Designing a nanobody against L-lysine-8-amino-7-oxononanoate aminotransferase

A lone arginine stands out among the largely nonpolar side chains of this site on L-lysine-8-amino-7-oxononanoate aminotransferase from Pseudomonadota. The binder is a nanobody, with residues numbered sequentially along the chain. All structures and binding effects here are computed, and only experiments could confirm them.

Target sequence: MISKPQADGAIFTHGFTYSGHPVSCAAGLKNIEIMERENLCEHVEDVGDYFERRLHELEELEIVGDVRGRKFMMCLENVADKTTKELIAPEAKVGNRIADECQQRGLIVRPLAHMNILSPTLILNRDHVDFVVATLRESIEATTASLKADGYLPR

Starting nanobody: QVQLQESGGGLVQAGGSLRLSCAASGNIILFEEIGWYRQAPGKERELVASIRMNGRTNYADSVKGRFTISRDNAKNTVYLQMNSLKPEDTAVYYCAAALLRLVPDDDVDDDDYLYWGQGTQVTVSS

Backbone model:
Amino acid sequence: MISKPQADGAIFTHGFTYSGHPVSCAAGLKNIEIMERENLCEHVEDVGDYFERRLHELEELEIVGDVRGRKFMMCLENVADKTTKELIAPEAKVGNRIADECQQRGLIVRPLAHMNILSPTLILNRDHVDFVVATLRESIEATTASLKADGYLPR
Amino acid sequence: QVQLQESGGGLVQAGGSLRLSCAASGNIILFEEIGWYRQAPGKERELVASIRMNGRTNYADSVKGRFTISRDNAKNTVYLQMNSLKPEDTAVYYCAAALLRLVPDDDVDDDDYLYWGQGTQVTVSS
Repeated sequence: MISKPQADGAIFTHGFTYSGHPVSCAAGLKNIEIMERENLCEHVEDVGDYFERRLHELEELEIVGDVRGRKFMMCLENVADKTTKELIAPEAKVGNRIADECQQRGLIVRPLAHMNILSPTLILNRDHVDFVVATLRESIEATTASLKADGYLPR
Repeated sequence: QVQLQESGGGLVQAGGSLRLSCAASGNIILFEEIGWYRQAPGKERELVASIRMNGRTNYADSVKGRFTISRDNAKNTVYLQMNSLKPEDTAVYYCAAALLRLVPDDDVDDDDYLYWGQGTQVTVSS
């Protein structure tokens, strides 16, 4: 039963000091780079799975026809009918409506036709994910109400 | 709605130090980036220092080694420690925040900063 403790990586860079020796500094910086890259991959595996799972919760919302993607590369597809996948009239600009509601709530989301692109920075943590999901839920609910008021969805 | 409030400005002699504070009404870890901008009379506003959600910092070349940006997440406050001040540092200093973004990787630029404080005057005398 062998593990690679973080302390071993840190111990290996223990001689890493800002001592003015270019070779020593370069070696220490490279070791730190490797550890940072490995930690980021582990982070994307863990928090990216969480992001993906939490975003699928939005499928319960009336206009969310599909949630697609993996980890931090996700997309919402918004539709008029979840069974037939009938699109909302393009004139309604559902993707833009959702983006506008999100911006009012502190979140920038890219619209693409009837869809919304969800590709955050990879350093996003679980608290950020919770904020994103809650904000998207509120924004999509507000958009659904405005689409109904404007006659783009049946009441 | 997020509000930003700067404090700590004032008059200081060249070579002196000041610490600016930016108190936020919301949770500062939910912003993509928080930064300090400054604007001297007759000049365009410029980014001085910024701190990302992961704690990574960036500095304008004109202030590297003299200014340090930091934050206290528990107090929802971002600081700018300004040492070895020069008359050229005289400006109104603004705290600004860029919203969390779900768009393909692009660097945060000036137009992404949507929330701004009122500004605090820093005057460095000879």

1. What does M53I/V103F do? In the binder's CDR2, M53 lies against target T121, I123 and H128. In CDR3, V103 touches target R110 and makes a backbone hydrogen bond with target S119. Result: The pair ranks better than the start and is carried forward. I53 gives up target T121, while F103 keeps the valine's contacts and also reaches target I108. The ring may help by covering more nonpolar surface, though neither change is tested alone.

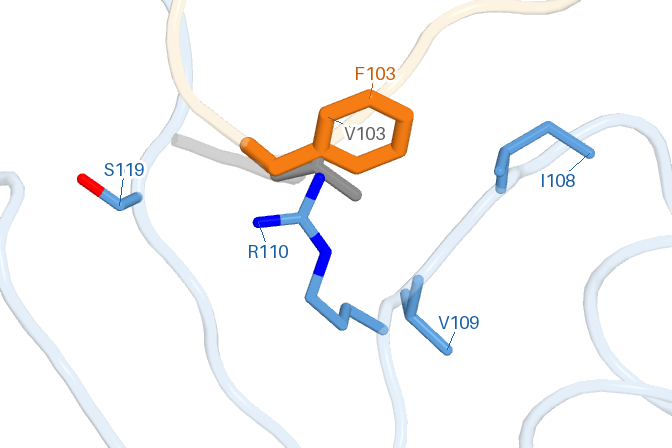
V103F near target I108, R110 and S119, with the old side chain in gray, the new one in orange and target residues in blue. Dashes in these pictures mark polar contacts in a single prediction; a bond that most other predictions lack is treated as absent in the text.

2. How does L30F/L100F/L102S/F103Y fare? Binder L30 touches target H128 and F131, L100 meets target L107 and F131, and F103 rests on target I108 and R110. L102 nestles among target L107, V109, L118, P120 and V132. Result: Predicted binding is far weaker, and the changes are dropped. Both new phenylalanines gain contacts, but S102 keeps only V109 of those nonpolar target neighbors, and Y103 loses the backbone bond to target S119. Poorer filling of the pocket around position 102 may outweigh the gains.

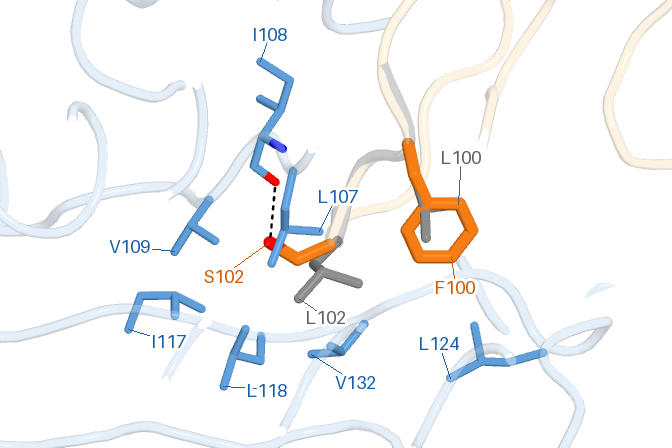
L102S and L100F near target L107, V109, L118 and V132, with the old binder laid onto the new pose.

3. What follows from I34T/N54D/L99M/L114Q? Binder I34 has no lasting contact with the target, N54 touches target I123, L99 lies along target Q103, G106 and I108, and L114 meets target Q103. Result: This set is predicted to improve binding and becomes the best design so far. D54 and M99 keep the same partners, T34 stays off the interface, and Q114 only grazes target Q103 and I108. Binder P104 now touches target S119, but such small shifts do not clearly explain the gain.

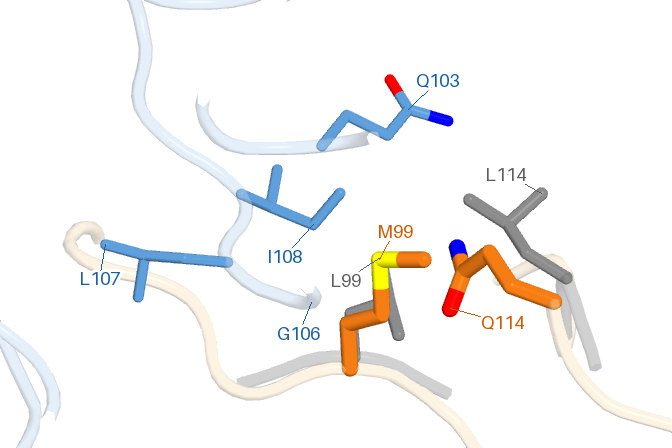
L99M and L114Q beside target Q103, G106 and I108.

4. Does L30H/D105Q make a difference? Binder L30 now leans on target F131, while D105 makes no regular contact. Result: The ranking is about level, so the pair is not adopted. H30 still meets target F131, Q105 stays clear, and binder P104 loses its contact with target S119. The histidine ring seems able to stand in for leucine here.

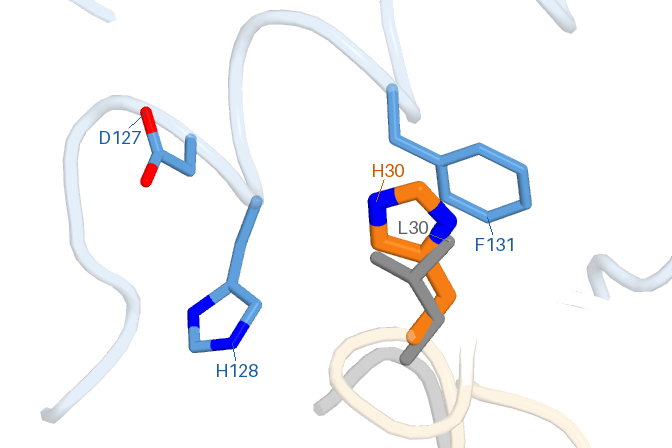
L30H beside target D127, H128 and F131.

5. What about L30H/D105Q/V108L/D110E? Of the binder residues replaced, only L30 consistently touches the target, at F131. Result: The variant ranks better, and all four changes are kept. H30 again meets target F131, and the other three remain off the interface. Comparison with round 4 points to V108L/D110E, alone or in concert with the other pair. Contacts do not explain the benefit, although an effect on the shape of CDR3 is possible.

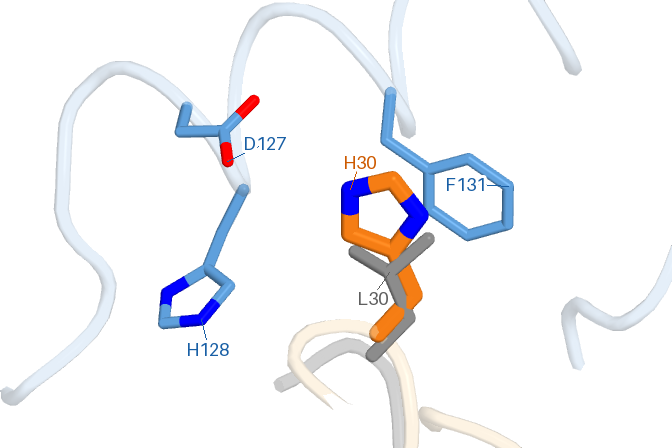
L30H in this variant, with target D127, H128 and F131.

6. How does D54S/R101L/L102N/Y115L compare? Binder D54 touches target I123, R101 lies on target I108, L102 fills its pocket, and Y115 brushes target G106. Result: It ranks worse than the best design so far and is set aside. L101 still meets target I108, but S54 and binder I53 ease away from target I123, and L115 loses contact. N102 keeps the leucine's backbone bonds to target I108 and S119, yet loses target L107, P120 and V132. A polar amide probably suits this greasy hollow poorly.

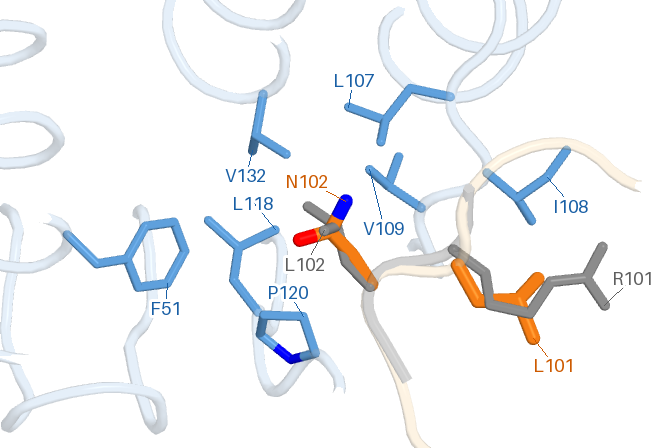
L102N and R101L near target L107, I108, V109, L118, P120 and V132.

7. What happens with L100E/L102F/F103W/P104A? Binder L100, L102 and F103 form backbone bonds along target I108 and S119, with L100 against target L107 and F131. P104 skims target S119. Result: The changes are predicted to impair binding severely and are discarded. No reliable bound arrangement emerges, so new contacts cannot be read. A charge among nonpolar neighbors and bulkier rings in the middle of the interface are both plausible causes.

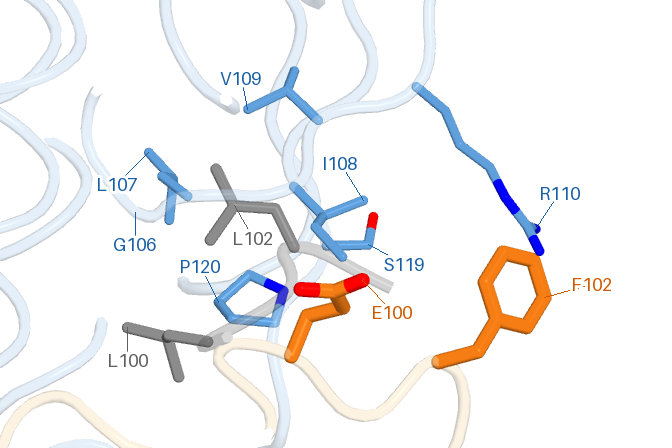
L102F and L100E near target L107, I108, V109 and P120, with the variant laid onto the earlier design's pose.

8. Where does H30V/I53V/M99S/L102Y lead? Binder H30 meets target F131, I53 touches target I123 and H128, M99 spans target Q103, G106 and I108, and L102 occupies the pocket. Result: This design ranks far worse and is not retained. Its placement on the target is uncertain. Tyrosine may be too large for the pocket, and the three smaller side chains may also give up useful surface.

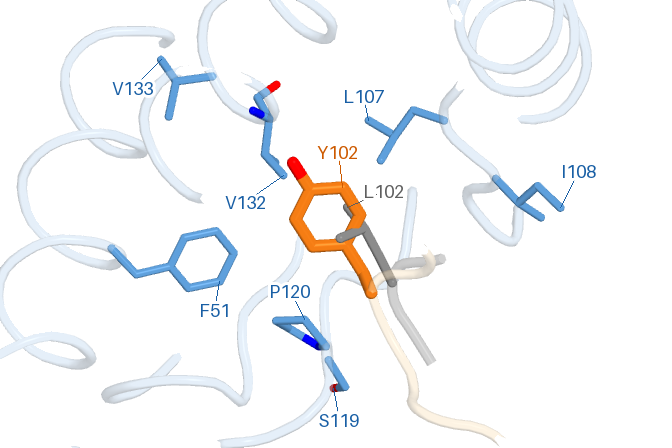
L102Y near target L107, P120 and V132, with the variant laid onto the earlier design's pose.

9. What is the effect of L100S/F103W? Binder L100 sits against target L107 and F131, and F103 covers target I108 and R110. Result: The pair is predicted to be very harmful and is rejected. Again the binder cannot be placed with confidence, even with L102 intact. Serine may leave nonpolar surface uncovered, or tryptophan may crowd its neighbors; this round cannot separate the two.

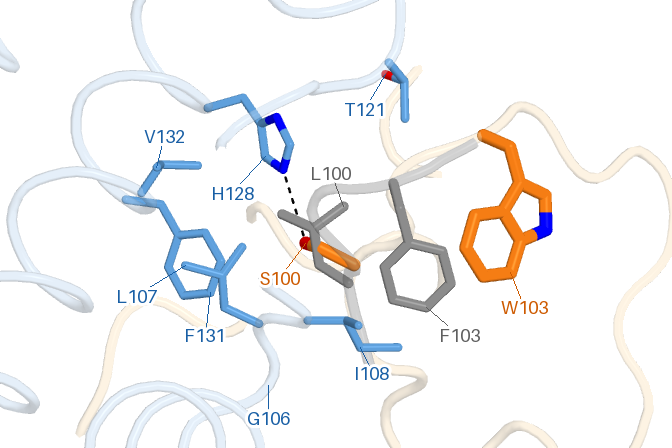
L100S and F103W with target L107, I108, T121 and F131.

10. How does I53K/R101V/L102W/Y115E turn out? Binder I53 contacts target I123 and H128, R101 touches target I108, L102 sits in the pocket, and Y115 lightly meets target G106. Result: The ranking is much worse, and the best design so far stands. There is no dependable model of the complex. Every aromatic tried at position 102 has coincided with this outcome, which suggests a size limit, though other changes always accompany it.

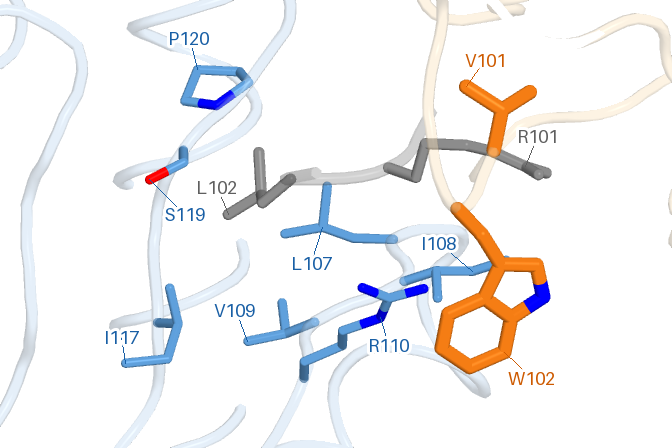
L102W and R101V near target L107, I108, V109 and P120, with the variant laid onto the earlier design's pose.

11. What comes of I53F/R101W/F103Y/Y115K? Binder I53 rests on target I123 and H128, R101 and F103 share target I108, and Y115 grazes target G106. F103 also touches target R110 and bonds to the backbone of target S119. Result: The variant is predicted to bind far more weakly and is dropped. F53 adds target T121 and L124, W101 stays on target I108, and K115 loses contact. As in round 2, Y103 lacks the bond to target S119, hinting that the added bulk shifts the loop.

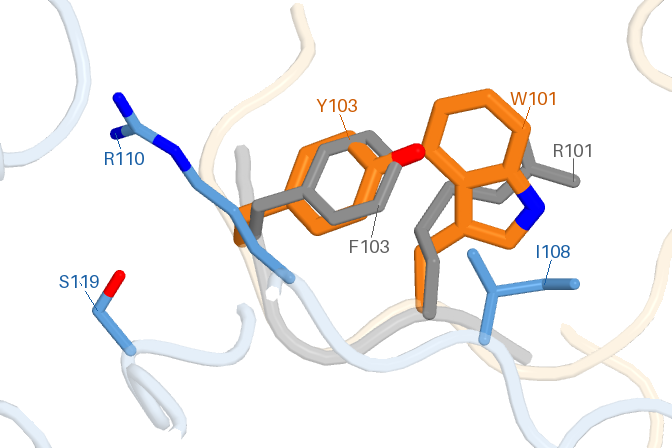
F103Y and R101W beside target I108, R110 and S119.

12. What does D54F/L102V/F103D/Q114R bring? Binder D54 meets target I123, L102 fills the pocket, F103 lies over target I108 and R110, and Q114 brushes target Q103 and I108. Result: It ranks far worse and goes no further. Yet F54 touches more of the target, V102 keeps the leucine's partners, R114 hydrogen-bonds to target Q103, and D103 forms a salt bridge with target R110. D103 also loses target I108 and the backbone bond to target S119, while binder I53 loses target I123. An exposed salt bridge may be poor compensation, since water competes for both charges.

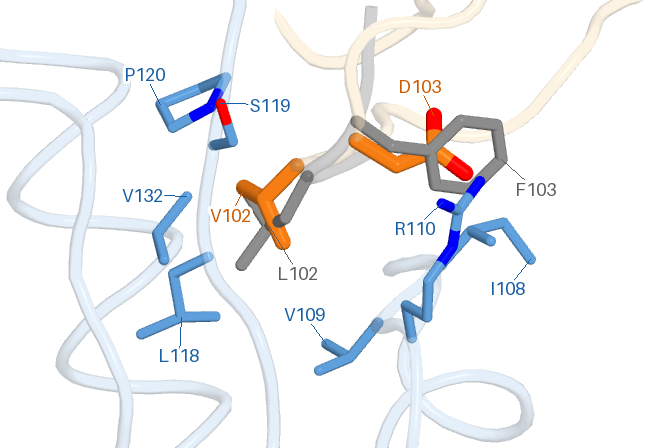
L102V and F103D with target I108, R110, L118, S119 and P120.

13. How does I53V/L102T/F103Y/Y115E perform? Binder I53 lies against target I123 and H128, L102 is in the pocket, F103 contacts target I108, R110 and S119, and Y115 skims target G106. Result: Predicted binding is weaker, so none of these changes is kept. T102 adds a hydrogen bond to the backbone of target I108 but loses target V109, P120 and V132. V53 hardly reaches its partners, E115 makes no lasting contact, and Y103 again lacks the bond to target S119. The looser fit probably costs more than the new bond returns.

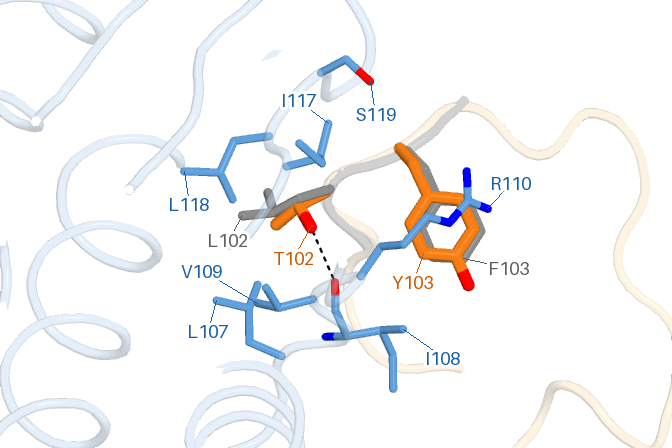
L102T and F103Y near target L107, I108, R110, L118 and S119.

14. What changes with I53S/L102I? Binder I53 touches target I123 and H128, and L102 reaches target L107, V109, L118, P120 and V132. Result: The pair ranks worse and is left behind. S53 makes only glancing contact, while I102 keeps the backbone bonds and most of the pocket but misses target L107. Isoleucine branches closer to the backbone than leucine, so shape may matter here, although the serine could also account for the decline.

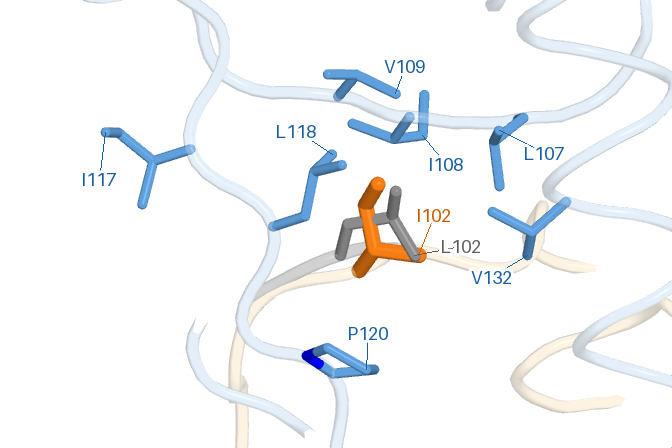
L102I among target L107, V109, L118, P120 and V132.

15. What does I29Q/I53L/L100Y/F103E yield? Binder I29 touches target D127 and hydrogen-bonds through its backbone to target H128. I53 meets target I123 and H128, L100 meets target L107 and F131, and F103 covers target I108 and R110. Result: The set is predicted to impair binding and is not adopted. Q29 loses target D127, though binder H30 gains a hydrogen bond to it. L53 loses target I123, Y100 trades target F131 for L124 and V132, and binder L102 loses target V109. E103 only brushes the surface and lacks the bond to target S119. Together these suggest a less well seated CDR3.

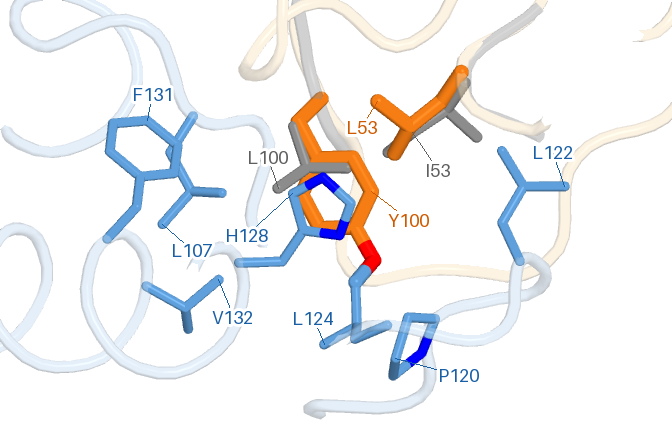
L100Y and I53L near target L107, L124, H128, F131 and V132.

The best design overall comes from round 5 and carries L30H/I34T/M53I/N54D/L99M/V103F/D105Q/V108L/D110E/L114Q. It ranks far better than the start, and its interface is modelled with confidence.

Final nanobody: QVQLQESGGGLVQAGGSLRLSCAASGNIIHFEETGWYRQAPGKERELVASIRIDGRTNYADSVKGRFTISRDNAKNTVYLQMNSLKPEDTAVYYCAAAMLRLFPQDDLDEDDYQYWGQGTQVTVSS

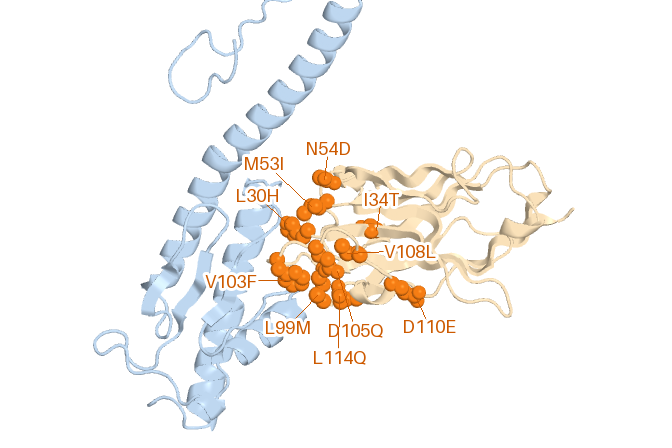
The whole final complex, with the target in pale blue, the binder in pale orange and side chains that differ from the start as orange spheres.

The predictions favor a CDR3 whose backbone pairs with target I108 and S119 through binder positions 100, 102 and 103. They favor leucine at 102 for the pocket of target L107, V109, L118, P120 and V132, leucine at 100 against target L107 and F131, and phenylalanine at 103 over target I108 and R110. Around this core, binder M99 and R101 lie along target I108, I53 and D54 cover target I123, I29 bonds to target H128, and either histidine or leucine at 30 meets target F131.

Since changes come in groups, the preferences at single positions remain inferences. The predictions argue against polar, aromatic or beta-branched residues at 102, against polar or aromatic ones at 100, and against tyrosine, tryptophan or an acid at 103. They favor a close nonpolar fit with intact backbone pairing over extra bulk or added polar bonds.